Student: The target is a DUF1844 domain-containing protein from a Planctomycetota bacterium: MPEDAQAKAAPEKEPPAGEEEKEMSFEEAVETPEAKFTILVSSLATQVLVSLGQIENPLSKKKEVDLKSARFSIDLLQMLSDKTRGNLTDIEKRYLDGVLYRLRMGYVEASK

The starting design is an 85-residue minibinder: DEEKMEKLEEIMIEMGISFLNYLEAYQLAKQQIKRLERRNKNGGSPKAKRAERRVIKAFKAARKQFEKNFDDFEKEFEEIMEEDD

Where do they meet?

Tutor: The binder's two helices lie across a largely helical site, with nonpolar target residues such as Phe26, Pro33, Ile39 and Tyr95, and charged ones such as Lys36, Arg94 and Arg102. All structures and outcomes here are computed, and none is confirmed by experiment. I'll mark target residues as such; the rest are the binder's.

Student: The first step is Glu9Lys + Leu20Trp, in helix 1. Glu9 forms a salt bridge with target Arg102, and Leu20 touches target Thr46. What happens?

Tutor: The pair is computed to be unfavorable, so the start remains our working design. Trp20 spreads over target Thr46, Gln47, Val50 and Pro58, but Lys9 puts a positive charge beside target Arg102. Repulsion is a plausible cause, though the two changes aren't separated.

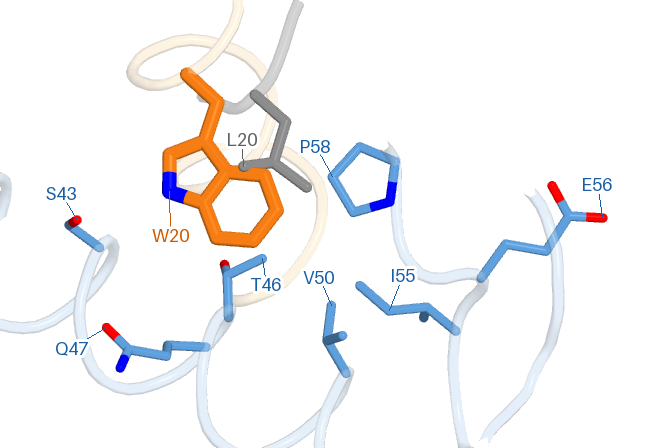
Leu20Trp near target Thr46, Gln47, Val50 and Pro58, with the old side chain gray, the new one orange and target residues blue. These views use one predicted model apiece and draw its polar contacts as dashes; some don't hold up in repeat predictions, and the text doesn't count them.

Student: What about Met12Glu + Phe77Trp? Met12, in helix 1, rests against target Val99, Arg102 and Leu103, and Phe77, in helix 2, against target Arg94 and Tyr95.

Tutor: That is a predicted gain, and both enter the working design. Glu12 still touches target Val99 and forms a salt bridge with target Arg102, while Glu9 loses its own. Trp77 lies against target Tyr95. The new charge pairing may help, but so may the larger ring.

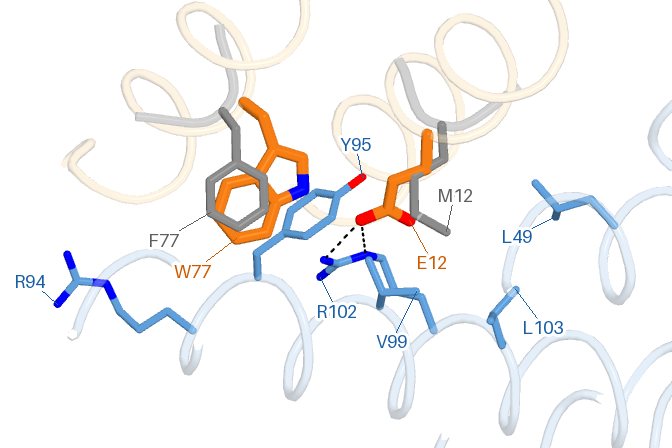
Met12Glu + Phe77Trp with target Arg94, Tyr95, Val99 and Arg102.

Student: Next is Ile33Val + Lys49Leu. Ile33, in helix 1, touches target Phe26; Lys49, in helix 2, has no lasting contact.

Tutor: The predicted effect is negative, and the pair is dropped. Val33 still meets target Phe26, and Leu49 reaches target Glu23. Valine may cover the ring less well, or leucine may be a poor neighbor for an acid.

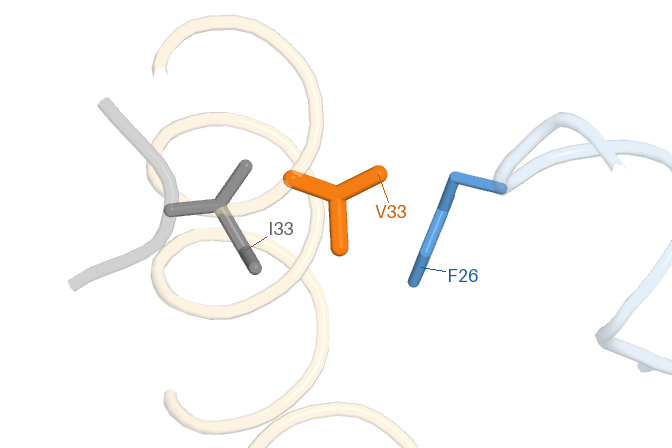
Ile33Val beside target Phe26.

Student: And Leu8Ala + Tyr26Ala, in helix 1? Leu8 leans on target Arg102, while Tyr26 has no consistent partner in this working design.

Tutor: A large predicted loss, so neither stays. Neither alanine holds a target contact, and Lys30 loses target Phe26. Removing two big side chains probably costs packing, at the interface or within the binder, but I can't say which matters more.

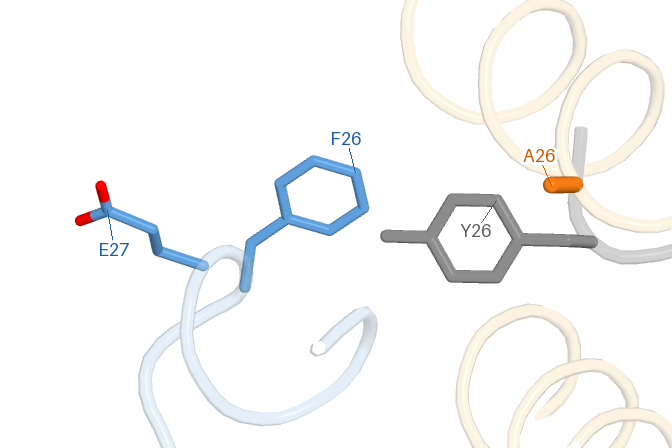
Tyr26Ala near target Phe26 and Glu27.

Student: How does Tyr22Phe + Phe70Leu fare? Tyr22, in helix 1, touches target Pro33, and Phe70, in helix 2, sits against target Thr38, Ile39 and Ser42.

Tutor: The predicted effect is neutral, and the working design stands. Phe22 keeps target Pro33, Leu70 holds only target Ile39, and Phe73 picks up target Thr38 and Tyr95. That neighboring ring may compensate for the smaller leucine.

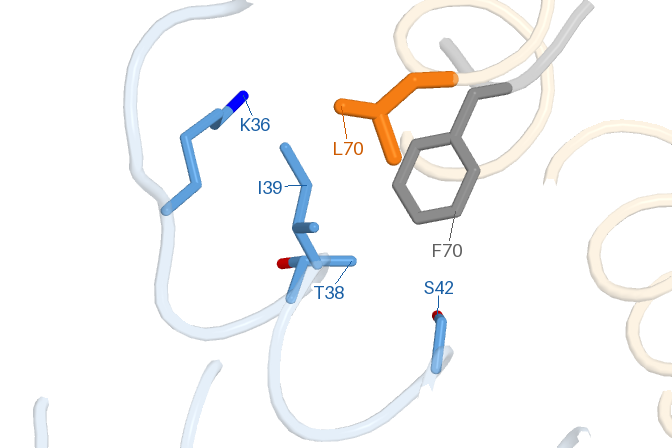
Phe70Leu with target Thr38, Ile39 and Ser42.

Student: What if that same Phe70 changes alone, as Phe70Tyr?

Tutor: That variant is expected to be a weaker binder and is set aside. Tyr70 hydrogen-bonds to target Thr38 and to the backbone of target Thr38 and Ile39, while Glu74 stops packing against target Thr38. Since leucine seems tolerated, the likely trouble is accommodating a hydroxyl, whose new bonds may not repay the loss of surrounding water.

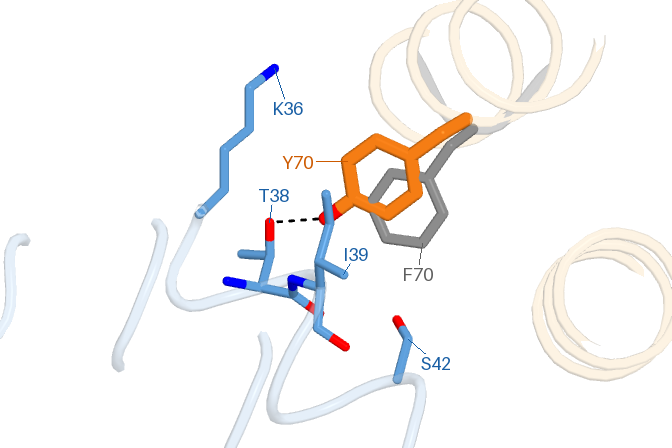
Phe70Tyr with target Thr38, Ile39 and Ser42.

Student: Then comes Leu8Gln + Arg63Tyr. Leu8 touches target Arg102. Arg63, in helix 2, runs along target Glu31, Thr32 and Pro33, with a salt bridge and a backbone hydrogen bond to that glutamate.

Tutor: It is computed to be strongly unfavorable and is discarded. The binder can't be placed reliably, so there are no new contacts to describe. Tyrosine cannot make the salt bridge, and glutamine is more polar than leucine; either could be responsible.

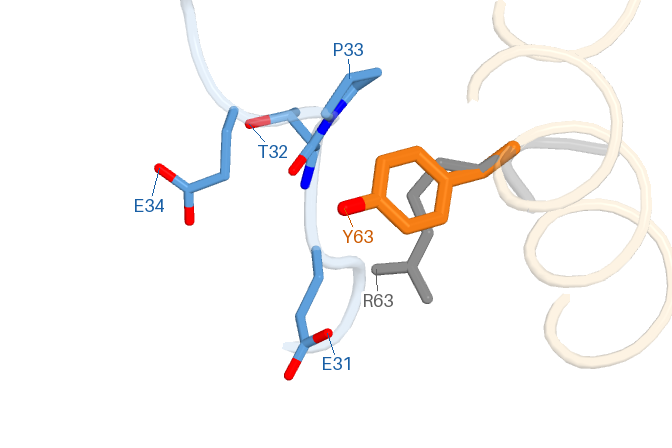
Arg63Tyr, overlaid on the earlier design's pose, near target Glu31, Thr32 and Pro33.

Student: What does Phe59Gly do? That helix 2 ring rests on target Val30.

Tutor: The predicted effect is positive, and Gly59 joins the working design. It only grazes target Val30, and Ile56 loses target Phe26, so the contacts don't explain the gain. Perhaps removing the ring lets the helices settle better.

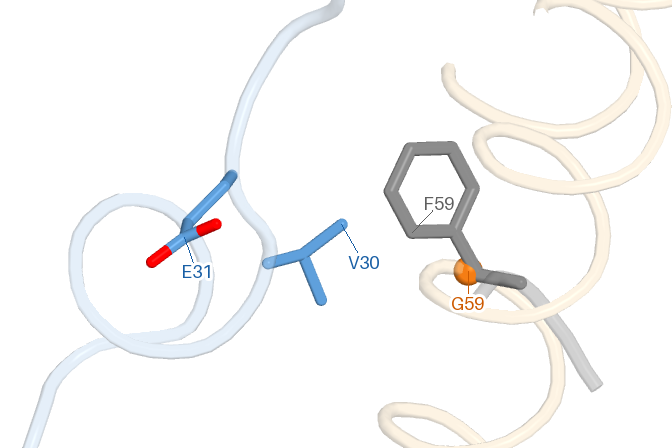
Phe59Gly beside target Val30 and Glu31.

Student: And Glu12Arg? Glu12 currently touches target Val99 and pairs with target Arg102.

Tutor: This is expected to be a much weaker binder, so Glu12 stays. Arg12 merely brushes the target, and Met5, Leu8 and Ile13 lose contacts, although Glu9 regains its salt bridge. A positive charge facing target Arg102 probably loosens this end of helix 1.

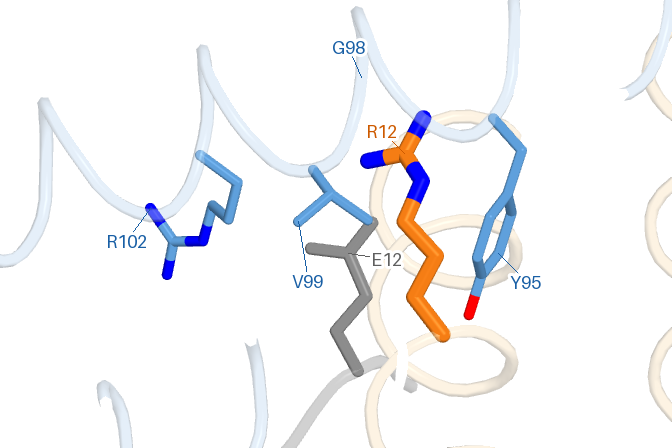
Glu12Arg near target Tyr95, Gly98, Val99 and Arg102.

Student: What about Met15Trp, in helix 1, where methionine touches target Tyr95?

Tutor: No real change is predicted, and it isn't kept. Trp15 hydrogen-bonds to target Ser42, while Phe70 loses its contact with that serine. It looks like an even trade.

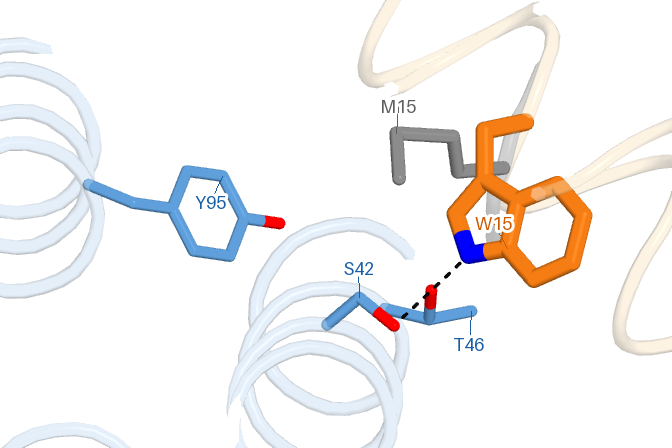
Met15Trp with target Ser42, Thr46 and Tyr95.

Student: Nearby, Ile17 lies against target Ile55. How does Ile17Tyr do?

Tutor: It is computed to be neutral, so Ile17 remains. Tyr17 keeps that contact and adds hydrogen bonds to target Glu56, but Glu24 loses its salt bridge with target Lys61. The gains and losses may cancel.

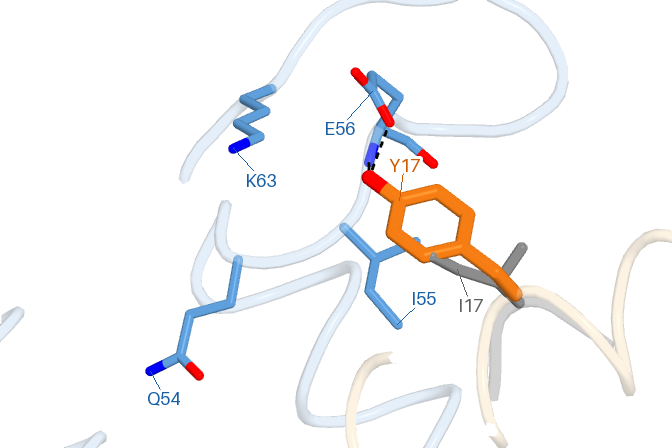
Ile17Tyr beside target Ile55 and Glu56.

Student: Next is Ile13Asp + Glu37Arg, both in helix 1. Ile13 touches target Leu49 and Ile55, and Glu37 has no regular partner.

Tutor: The pair is computed to be favorable, and both are carried forward. Asp13 joins Glu12 in pairing with target Arg102, and Arg37 hydrogen-bonds to the backbone of target Met24. These may secure opposite ends of the helix, though neither can take the credit alone.

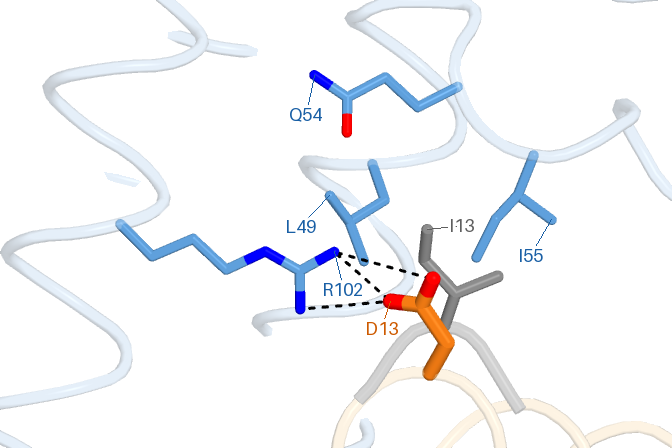
Ile13Asp with target Leu49, Ile55 and Arg102.

Student: And Gly16Ser + Lys60Gln? Gly16, in helix 1, skims target Ser42 and Thr46; Lys60, in helix 2, touches target Val30.

Tutor: The prediction is about level, so neither is adopted. Ser16 hydrogen-bonds to target Thr46, and Gln60 to the backbone of target Ala29. Asp13 loses its salt bridge with target Arg102, which may offset them.

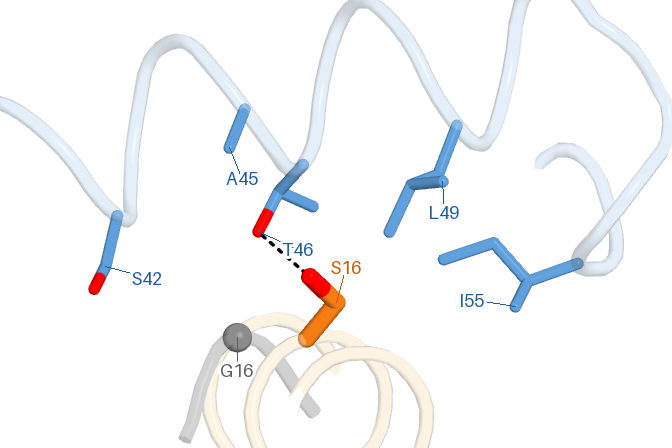
Gly16Ser near target Ser42, Ala45 and Thr46.

Student: What about Gly16Ser alone, from that same lightly touching glycine?

Tutor: Again the predicted effect is neutral, and glycine stays. The bond to target Thr46 forms, but the binder shifts and the Asp13 bridge is lost. Serine thus seems sufficient to cause that exchange.

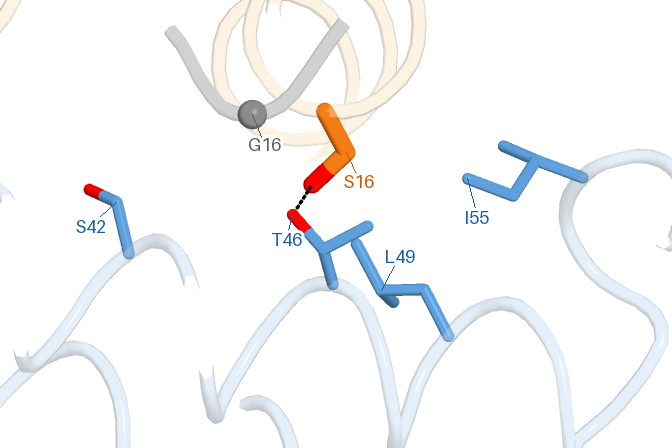
Gly16Ser with target Ser42, Thr46 and Leu49.

Student: Now Gly44Arg + Ile56Met. Gly44 is in the loop between the helices, with no stable target contact, and Ile56, in helix 2, touches target Ala29.

Tutor: The predicted loss is large, and the pair is rejected. Met56 reaches target Phe26 as well as Ala29, and Arg44 finds no steady partner, so the contacts offer no explanation. The loop may need a backbone shape that glycine adopts more easily.

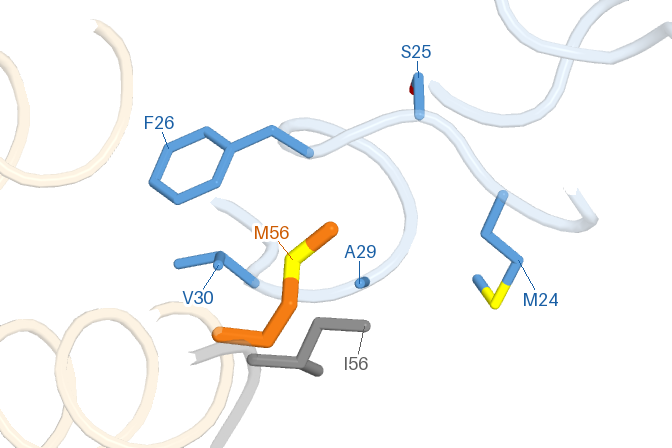
Ile56Met near target Phe26 and Ala29.

Student: How about Lys60Gln + Glu82Asn? Lys60 touches target Val30, and Glu82, late in helix 2, just reaches target Ile91.

Tutor: Neither gain nor loss is predicted, and the working design is unchanged. Gln60 again bonds to the backbone of target Ala29, and Asn82 to target Arg94. Such hydrogen bonds may be worth little more than those to water.

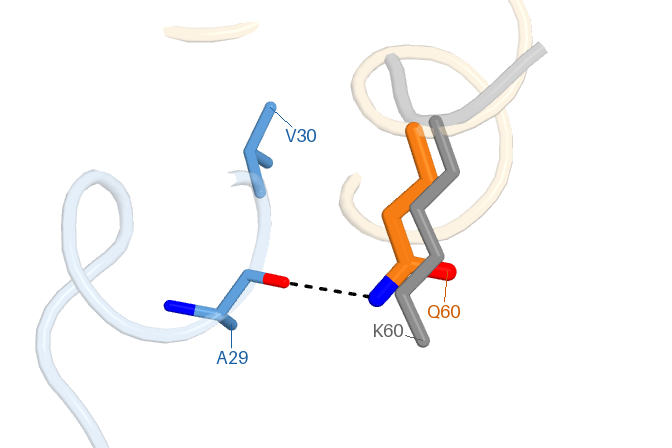
Lys60Gln beside target Ala29 and Val30.

Student: And Ala29Ser + Glu82Leu? The binder's Ala29, in helix 1, touches target Phe26, and Glu82 has that faint contact with target Ile91.

Tutor: It is computed to be neutral and isn't retained. Ser29 keeps target Phe26, and Leu82 settles on target Ile91. Extra packing at this edge may add little.

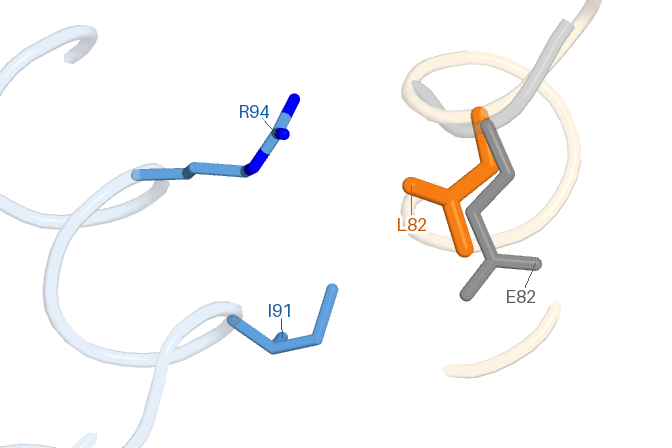
Glu82Leu with target Ile91 and Arg94.

Student: What does Ile56Met do alone, replacing the isoleucine against target Ala29?

Tutor: It is expected to bind about equally well, so Ile56 stays. Met56 again touches target Phe26 and Ala29. The earlier large loss therefore points to Gly44Arg, alone or in combination with the methionine.

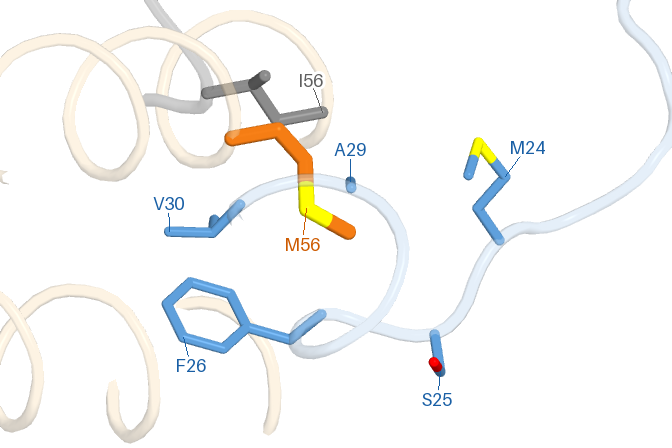
Ile56Met with target Phe26, Ala29 and Val30.

Student: Which design comes out best overall?

Tutor: The one carrying Met12Glu + Ile13Asp + Glu37Arg + Phe59Gly + Phe77Trp, which is expected to be a much stronger binder than the start: DEEKMEKLEEIEDEMGISFLNYLEAYQLAKQQIKRLRRRNKNGGSPKAKRAERRVIKAGKAARKQFEKNFDDFEKEWEEIMEEDD

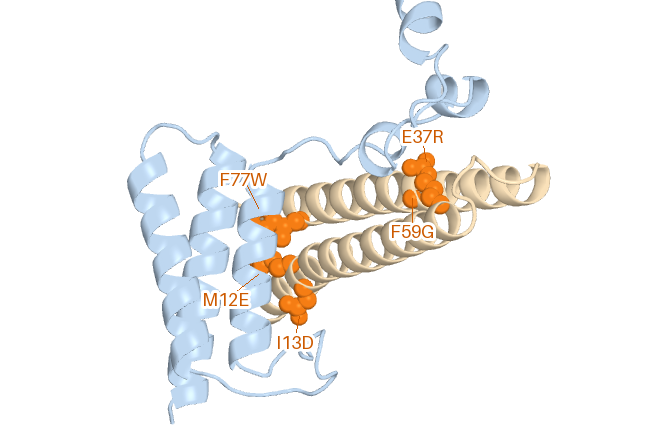
The final complex, with the target pale blue, the binder pale orange and side chains that differ from the start as orange spheres.

Student: So what does this target want from a binder?

Tutor: The predictions favor acids facing its basic residues: Glu12 and Asp13 at target Arg102, with the clearest evidence at position 12. The modelled interface also pairs Asp71 and Glu74 with target Lys36, and Asp85 with target Arg94, though no step tests those.

They also favor broad nonpolar packing. Phe19, Phe66 and Phe70 gather around target Ile39, Met15 and Trp77 meet target Tyr95, and Tyr26 and Ile33 cover target Phe26. Long arginines at 37 and 63 reach the target's backbone, and glycine is preferred to phenylalanine at 59.

They disfavor positive charge near target Arg102 and tyrosine at 70. Paired changes also suggest caution in replacing Leu8, Tyr26, Arg63 or the loop's Gly44. An added hydrogen bond often brings no predicted gain, so weigh it against the contacts it displaces.